Designing a minibinder for a ribosomal protein acetyltransferase

A phenylalanine on a loop, with a serine on one side and two glutamates on the other, marks this site on the [ribosomal protein bS18]-alanine N-acetyltransferase of Bacillota. All structures and binding outcomes here are computational predictions, plausible estimates rather than measured results.

Target sequence: MQPADAPALYKIECEAFSKPWSVSSLTALACAPNAIARIALIGEDIVGYYSLYRSFEEGDINNIAVRSDMRGRGIGTLLMRDMLSVCKQSGIDRLFLEVRASNVAAIALYEKFSFRQYSVRKKYYDGEEDAFQYALLI

Starting minibinder, 84 residues: MIEVELSDGLSGKIEILPSLSPDRIRLQVEVRGKDGKPYYMIVVLRKKGDKLEAPSIKLSNPALPYKKARAEKRPDGSHLLIIE

Computed backbone of the complex, before any changes:
């Protein structure tokens, strides 16, 4: 992921999330030394991305997102496989994330890759929706 | 008790999160930005001798100025989490 990718990623953010990160925040993410952020391409077109922060052997996943017109084609699975491969190569052996309880598609993807729920944060999102906390030991 | 001191003088609220590692302390720090919105950080402290340090921080907004954290033990036995 490069700073120049931020405008295209912003469009994916707006499709995927009610509170998308700004172009400036995505640019800062691309430059963050403790972040791992990678894009999926078809030709030159960005069709999805993921990002995480690393601390020692731990990773905290920010997001995995696929462009809305490209969903249902296994791109989420490819992004997850790439992320786990990069984590292994980087010495990250455990991953954490929070996900809206209503985000059934994302939860299904995480559970497909053996993420397991370990906690719930009540009314975490906007004071109204629970966050499920998932972890994976790699 | 853990109190929070941020480099820009803002105050924070700490929640201890479950950890999968006995030598790690996993914290969520919530701050209110100048725009009145809540932002959060995940701080993973590691014991290294007498030190509790996090050389990096997960930011809910990558544009936030915070980079690293450390904890200092106060004479009364409480801890101060310094985010800088």

Each mutant is built from the baseline, the best design so far, and compared with it. All replacements are in the binder.

1. What does Pro18→Ala + Arg26→Ser do? Pro18 rests on the target's Tyr118, while Arg26, on a strand, forms salt bridges with the target's Glu58 and Asp60 and lies against its Phe96. Result: The mutant ranks worse, and no reliable pose emerges. Serine is short and neutral, so losing the salt bridges is a plausible cause.

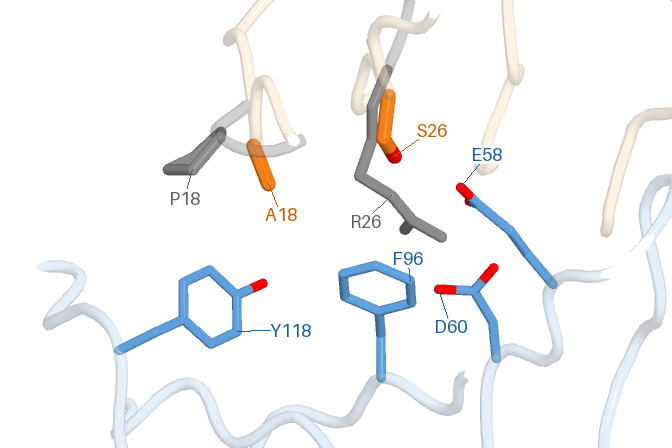
Arg26→Ser + Pro18→Ala, overlaid on the baseline pose near target Glu58, Asp60, Phe96 and Tyr118, with old side chains gray, new ones orange and target residues blue. Each close-up shows one of several predicted models, with close polar atoms joined by dashes; some don't hold up in repeat predictions, and the text doesn't count them.

2. How does Leu20→Ala + Leu59→His + Asn61→Gln fare? All three are loop positions. Leu20 contacts the target's Phe96 and Leu137, Leu59 grazes its Trp21, Tyr53 and Asn62, and Asn61 hydrogen-bonds to its Ser25. Result: Predicted affinity falls, and the binder's placement becomes uncertain. Alanine may cover too little of the hydrophobic patch, though the other replacements could also be responsible.

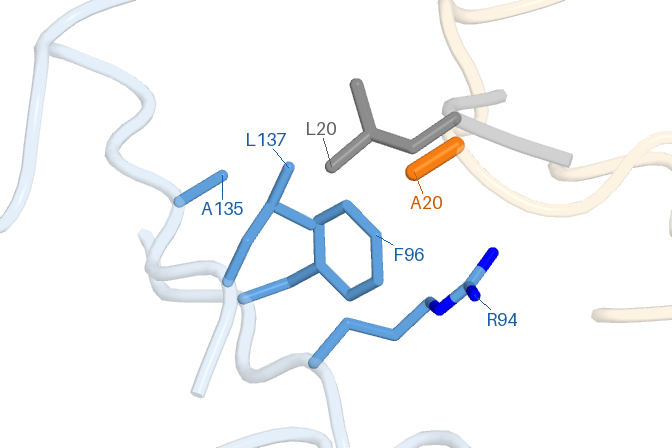
Leu20→Ala beside target Arg94, Phe96, Ala135 and Leu137.

3. What about Arg26→Ala + Leu59→Tyr, which exchanges the salt bridges for a methyl group and puts a ring at a lightly touching position? Result: It is predicted to bind worse, with no dependable pose. As in mutant 1, the target's acidic pair probably misses its positive partner.

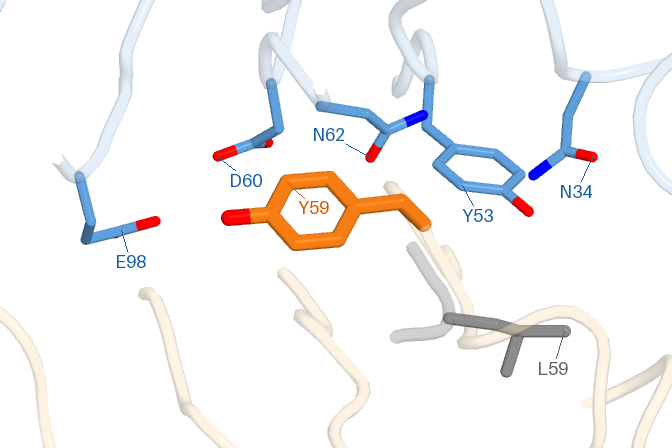
Leu59→Tyr, overlaid on the baseline pose near target Tyr53, Asp60 and Asn62.

4. Where does Arg24→Phe + Gln28→Arg + Leu59→Pro lead? Arg24 lies on the target's Phe56 and pairs with its Glu57. Gln28, on the same strand, hydrogen-bonds to the target's Arg121, and Leu59 makes only glancing contact. Result: The mutant comes out ahead in the prediction and becomes the baseline. Phe24 packs against the target's Phe56, Glu58 and Arg94, and Pro59 against its Tyr53. Arg28 hydrogen-bonds to the target's Tyr124, despite the like charge of Arg121 nearby. The added packing may outweigh the lost salt bridge and a lost hydrogen bond from Ser21 to the target's Arg94.

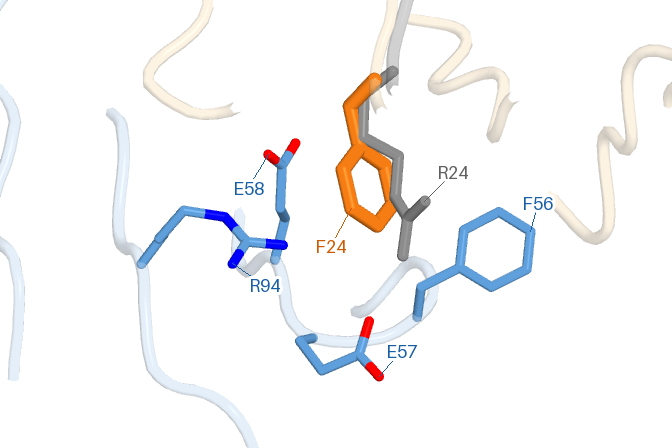
Arg24→Phe among target Phe56, Glu57, Glu58 and Arg94.

5. What follows from Arg26→Tyr + Arg46→Phe + Ser60→Met? Besides the salt-bridging Arg26, this changes Arg46, which leans on the target's Phe56, and Ser60, whose backbone hydrogen-bonds to the target's Trp21. Result: Predicted affinity falls sharply, and the model cannot settle on a pose. Removing two positive charges near an acidic stretch of the target is a likely reason.

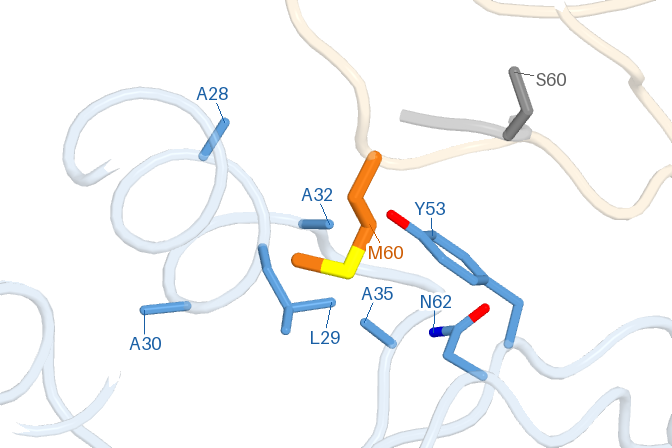
Ser60→Met, overlaid on the baseline pose near target Ala28, Leu29 and Tyr53.

6. How does Pro18→Glu + Arg26→Lys + Pro62→Ala compare? Pro18 touches the target's Tyr118, Arg26 holds its acidic pair, and Pro62 nestles among its Trp21, Ser25, Ala28 and Leu29. Result: It ranks far worse and lacks a trustworthy pose. Lysine keeps the charge but may not span two carboxylates as arginine's forked tip can. Losing either proline could matter too.

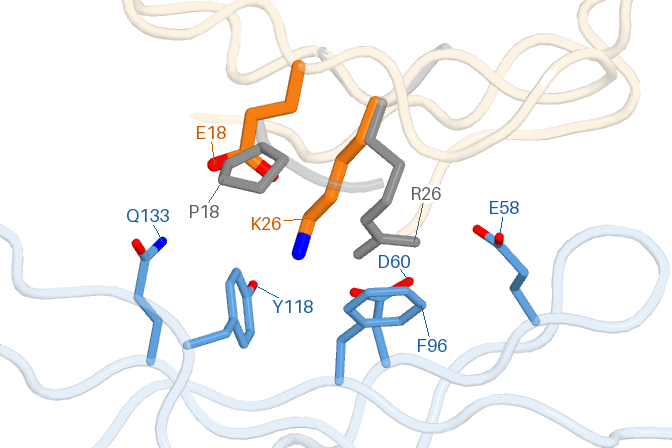
Arg26→Lys + Pro18→Glu, overlaid on the baseline pose near target Glu58, Asp60, Phe96 and Tyr118.

7. What happens with Arg28→Phe + Val44→Leu + Pro55→Phe? Arg28 bonds to the target's Tyr124, while Val44 and Pro55 sit against its Ser55 and Phe56, respectively. Result: The trio is predicted to diminish binding greatly, leaving the pose undetermined. Phenylalanine cannot supply the hydrogen bond, and the other two larger side chains may crowd the target.

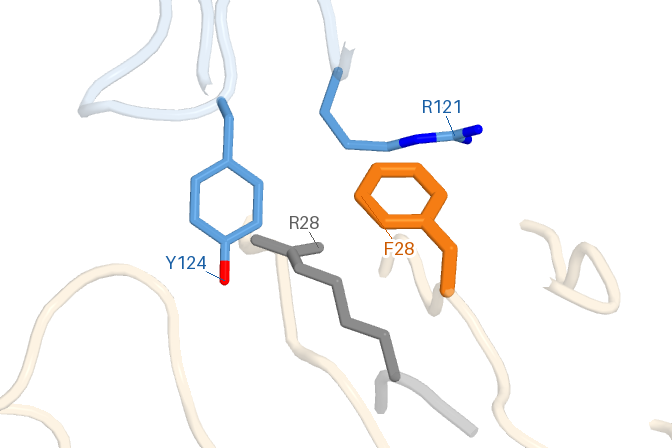
Arg28→Phe beside target Arg121 and Tyr124.

8. And Glu15→Asp + Asn61→Leu? Glu15, on a strand, forms a salt bridge with the target's Arg121, and Asn61 bonds to its helical Ser25. Result: The mutant comes out behind in the prediction. Asp15 keeps the bridge, but Leu61 finds no lasting partner. Ile57 loses its backbone bond to the target's Asn34, while Pro62 and Ile42 leave the target's Ala28 and Asp60, respectively. Asn61 may therefore help seat the surrounding loop.

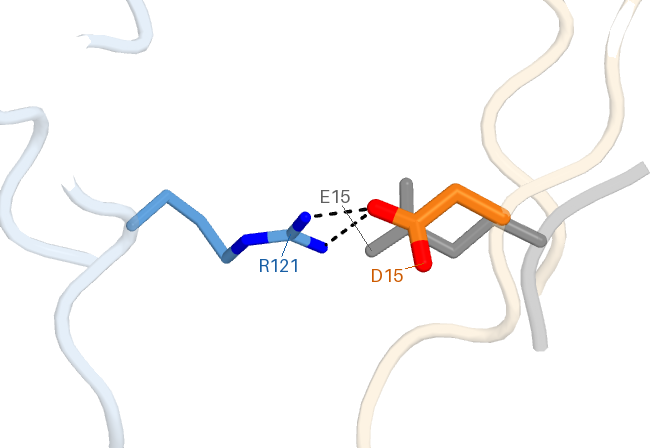
Glu15→Asp beside target Arg121.

9. What comes of Ser21→Ala + Ser56→Gly + Lys58→His? Ser21 brushes the target's Arg94. Ser56 touches the target's Asn34 and hydrogen-bonds to its Ser55 and Arg54 backbone, while Lys58 lies against its Tyr53 and Asp60. Result: The mutant is predicted to bind far better and is the new baseline. Ala21 packs against the target's Arg94, and Gly56 makes little contact. His58 keeps lysine's packing and hydrogen-bonds to the target's Arg54 backbone, Ser55 and Asp60. Its ring can both donate and accept hydrogen bonds, and seems to take over Ser56's role, perhaps in room left by glycine.

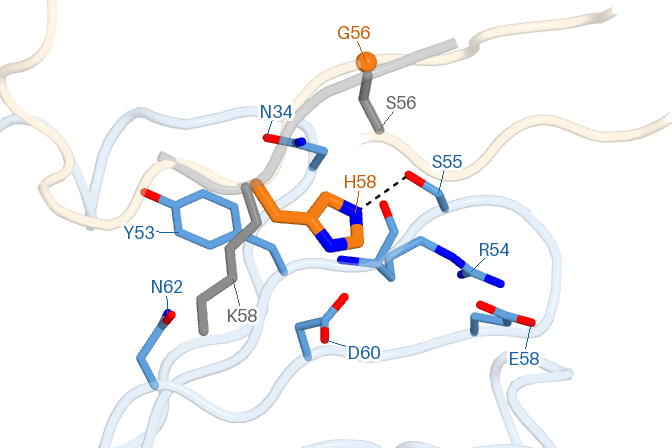
Lys58→His + Ser56→Gly near target Tyr53, Arg54, Ser55 and Asp60.

10. What if Arg28→Gln + His58→Lys restores two starting residues? Arg28 now packs against the target's Arg121 and Tyr124 and bonds to the latter, while His58 holds its polar network. Result: This ranks far worse. Gln28 bonds to the target's Arg121, and Lys58 to its Ile61 backbone, with a salt bridge to its Glu98. These apparently cannot make up for the histidine network and the Tyr124 bond.

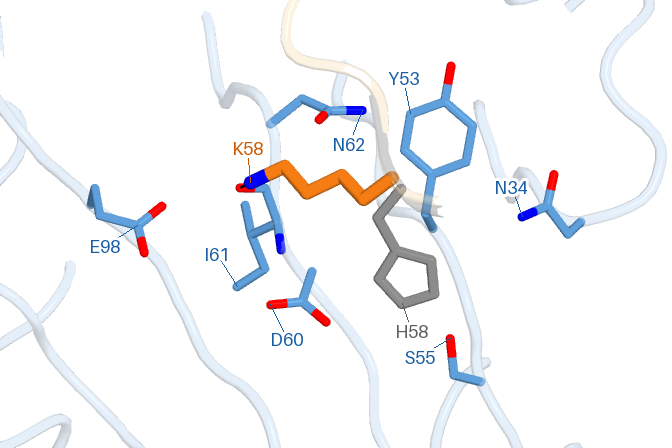
His58→Lys near target Tyr53, Asp60, Ile61 and Glu98.

11. How does Ser19→Ala + Leu20→Phe + His58→Lys perform? Ser19 skims the target's Glu58, Leu20 covers its Phe96 and Leu137, and His58 bonds around its Ser55. Result: Predicted affinity falls steeply. Phe20 extends its reach to the target's Tyr118 and Ala135, but Ala19 has no stable contact, Lys58 only packs, and Arg28 lets go of the target's Tyr124. The histidine network and the Tyr124 bond are again missing, which suggests that one or both matter.

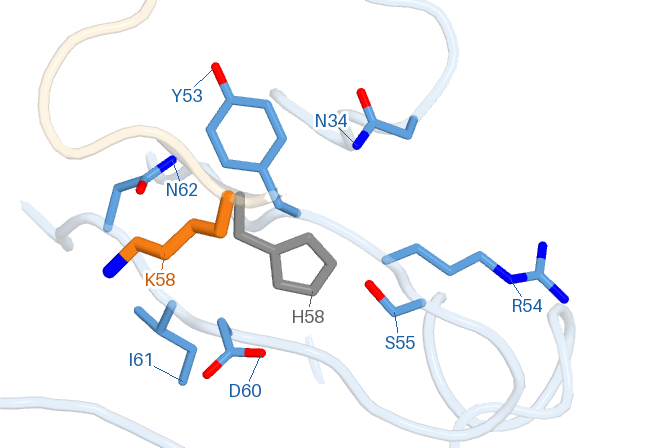
His58→Lys near target Tyr53, Arg54, Ser55 and Asp60.

12. What is the effect of Arg28→Tyr + Ile42→Tyr + Ser60→Leu? Arg28 bonds to the target's Tyr124, Ile42 just reaches its Asp60, and Ser60's backbone bonds to its Trp21. Result: The mutant is predicted to bind worse. Tyr42 gains a hydrogen bond to the target's Glu98, but Tyr28 packs without bonding and Leu60 loses the backbone bond. Asn61 and Pro62 also slip off the target's Ser25, so the bulky leucine may be displacing their loop.

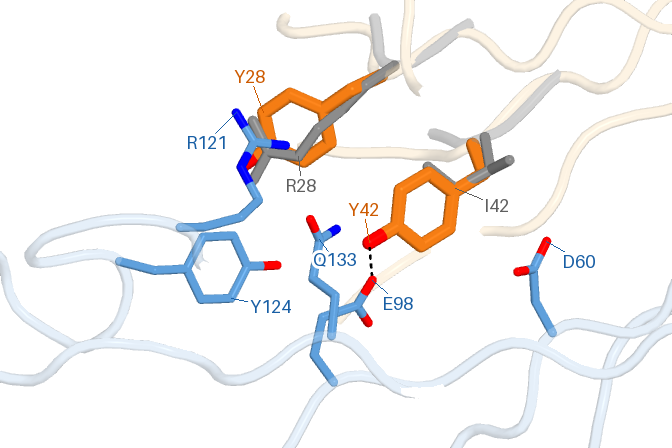
Arg28→Tyr + Ile42→Tyr near target Asp60, Glu98, Arg121 and Tyr124.

13. What about Pro18→Tyr + Pro55→Asn? These loop prolines rest on the target, Pro18 on its Tyr118 and Pro55 on its Ser55 and Phe56. Result: The pair is predicted to boost binding and is carried forward. Tyr18 spans the target's Phe96 and Tyr118, Asn55 stays on its Phe56, and Leu20 now touches its Arg94. Arg28 loses some packing, but fuller coverage of the aromatic patch may more than compensate.

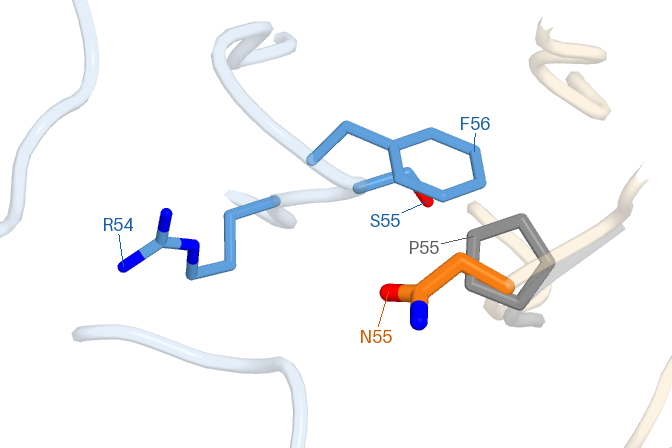
Pro55→Asn beside target Arg54, Ser55 and Phe56.

14. Where does Arg46→Ser + His58→Gln + Pro62→Ala land? Arg46 touches the target's Phe56, His58 bonds to its Arg54, Ser55 and Asp60, and Pro62 fits beside its Trp21. Result: It comes out far behind in the prediction, with no convincing pose. Glutamine is polar but may not reproduce the ring's geometry, and the other two replacements remove packing surface.

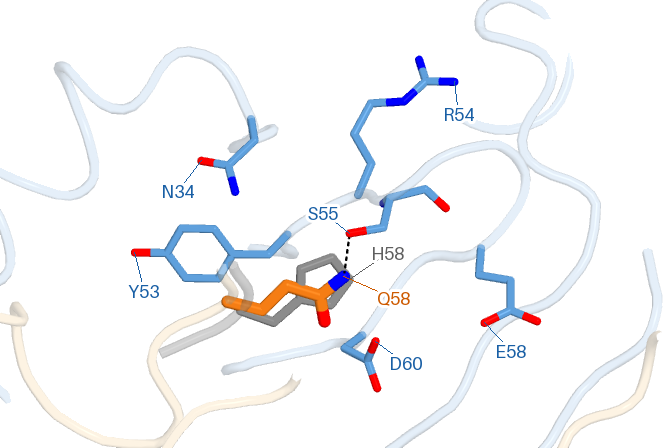
His58→Gln near target Tyr53, Arg54, Ser55 and Asp60.

15. What does Glu15→Leu + Arg26→Ile + Pro62→Asn bring? Glu15 pairs with the target's Arg121, Arg26 with its Glu58 and Asp60, and Pro62 lies against its Trp21 and nearby helix. Result: The mutant ranks far worse and cannot be placed with confidence. Neither hydrophobic newcomer can form a salt bridge, and asparagine probably suits the largely nonpolar proline site poorly.

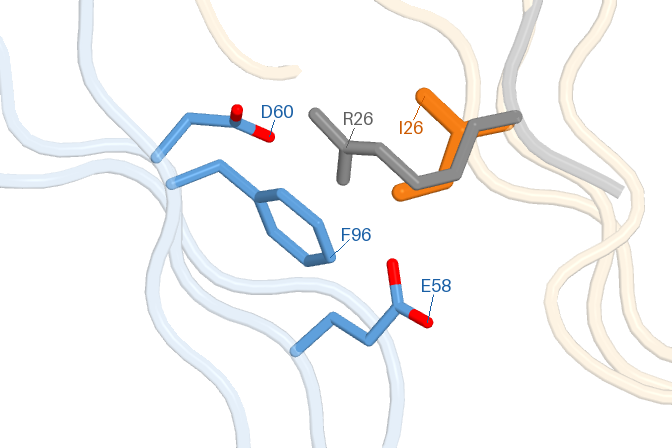
Arg26→Ile, overlaid on the baseline pose near target Glu58, Asp60 and Phe96.

16. How about Glu15→Gln + Tyr40→Met? Glu15 bridges to the target's Arg121, while Tyr40, on a strand, lightly touches its Glu98 and Tyr124. Result: Predicted affinity falls. Gln15 keeps a hydrogen bond to the target's Arg121, and Met40 only brushes its Tyr124. A neutral amide is probably a weaker partner for arginine than a carboxylate is.

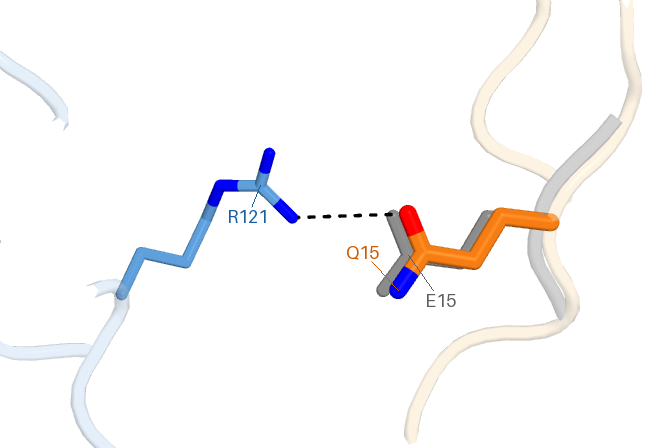
Glu15→Gln beside target Arg121.

17. What happens with Glu15→Phe + Gly56→Met? Glu15 supplies the same salt bridge, and Gly56 sits loosely by the target's Asn34 and Ser55. Result: The mutant is predicted to bind worse. Phe15 has no consistent contact, Met56 grazes the target's Asn34, and His58 loses its bond to the target's Arg54 backbone. Arg46 gains a salt bridge with the target's Glu57, but this apparently does not offset those losses.

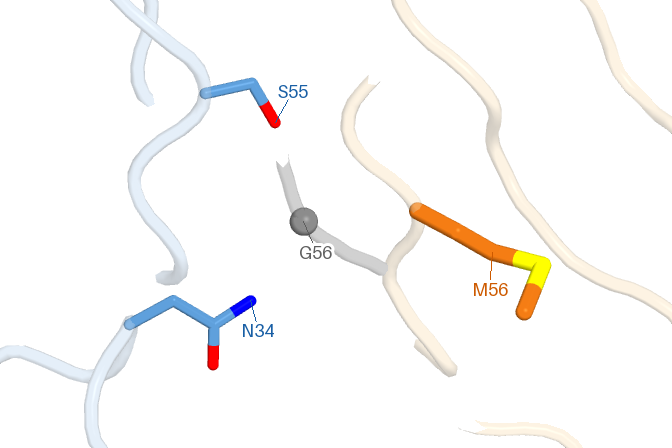
Gly56→Met beside target Asn34 and Ser55.

The best design is mutant 13, which also carries the replacements of mutants 4 and 9. It has a confidently modelled interface and is predicted to bind far better than the start.

Final sequence: MIEVELSDGLSGKIEILYSLAPDFIRLRVEVRGKDGKPYYMIVVLRKKGDKLEANGIHPSNPALPYKKARAEKRPDGSHLLIIE

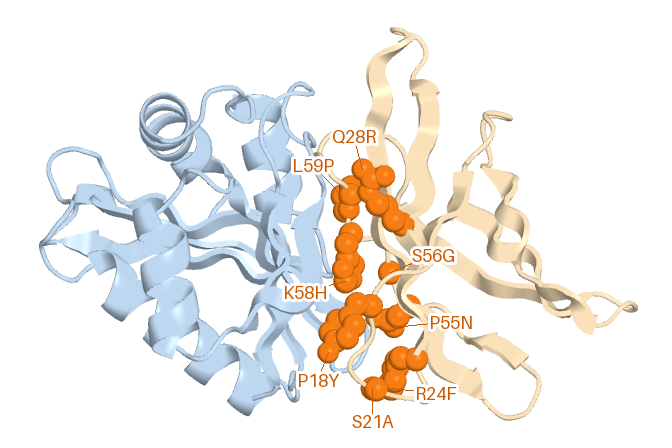
The final complex, with the target pale blue, the binder pale orange and side chains that differ from the start as orange spheres.

What does this target want? No replacement was tested alone, so the lessons are inferences. The predictions favor a polar core, with binder Arg26 facing the target's Glu58 and Asp60, and binder His58 bonding to its Arg54 backbone, Ser55 and Asp60, with a small Gly56 nearby. They also favor Glu15 opposite the target's Arg121 and Arg28 reaching its Tyr124.

Around this core they favor rings and nonpolar side chains: Tyr18 and Leu20 over the target's Phe96, Phe24 between its Phe56 and Arg94, and Pro59 on its Tyr53. Asn61 bonds to the target's Ser25, and Pro62 fills the niche by its Trp21.

The predictions argue against replacing binder Arg26, His58 or Pro62, neutralizing Glu15, or adding bulk at binder positions 56 and 60. New contacts did not pay off in mutants that also gave up the histidine network or the hydrogen bonds around the target's Trp21 and Ser25.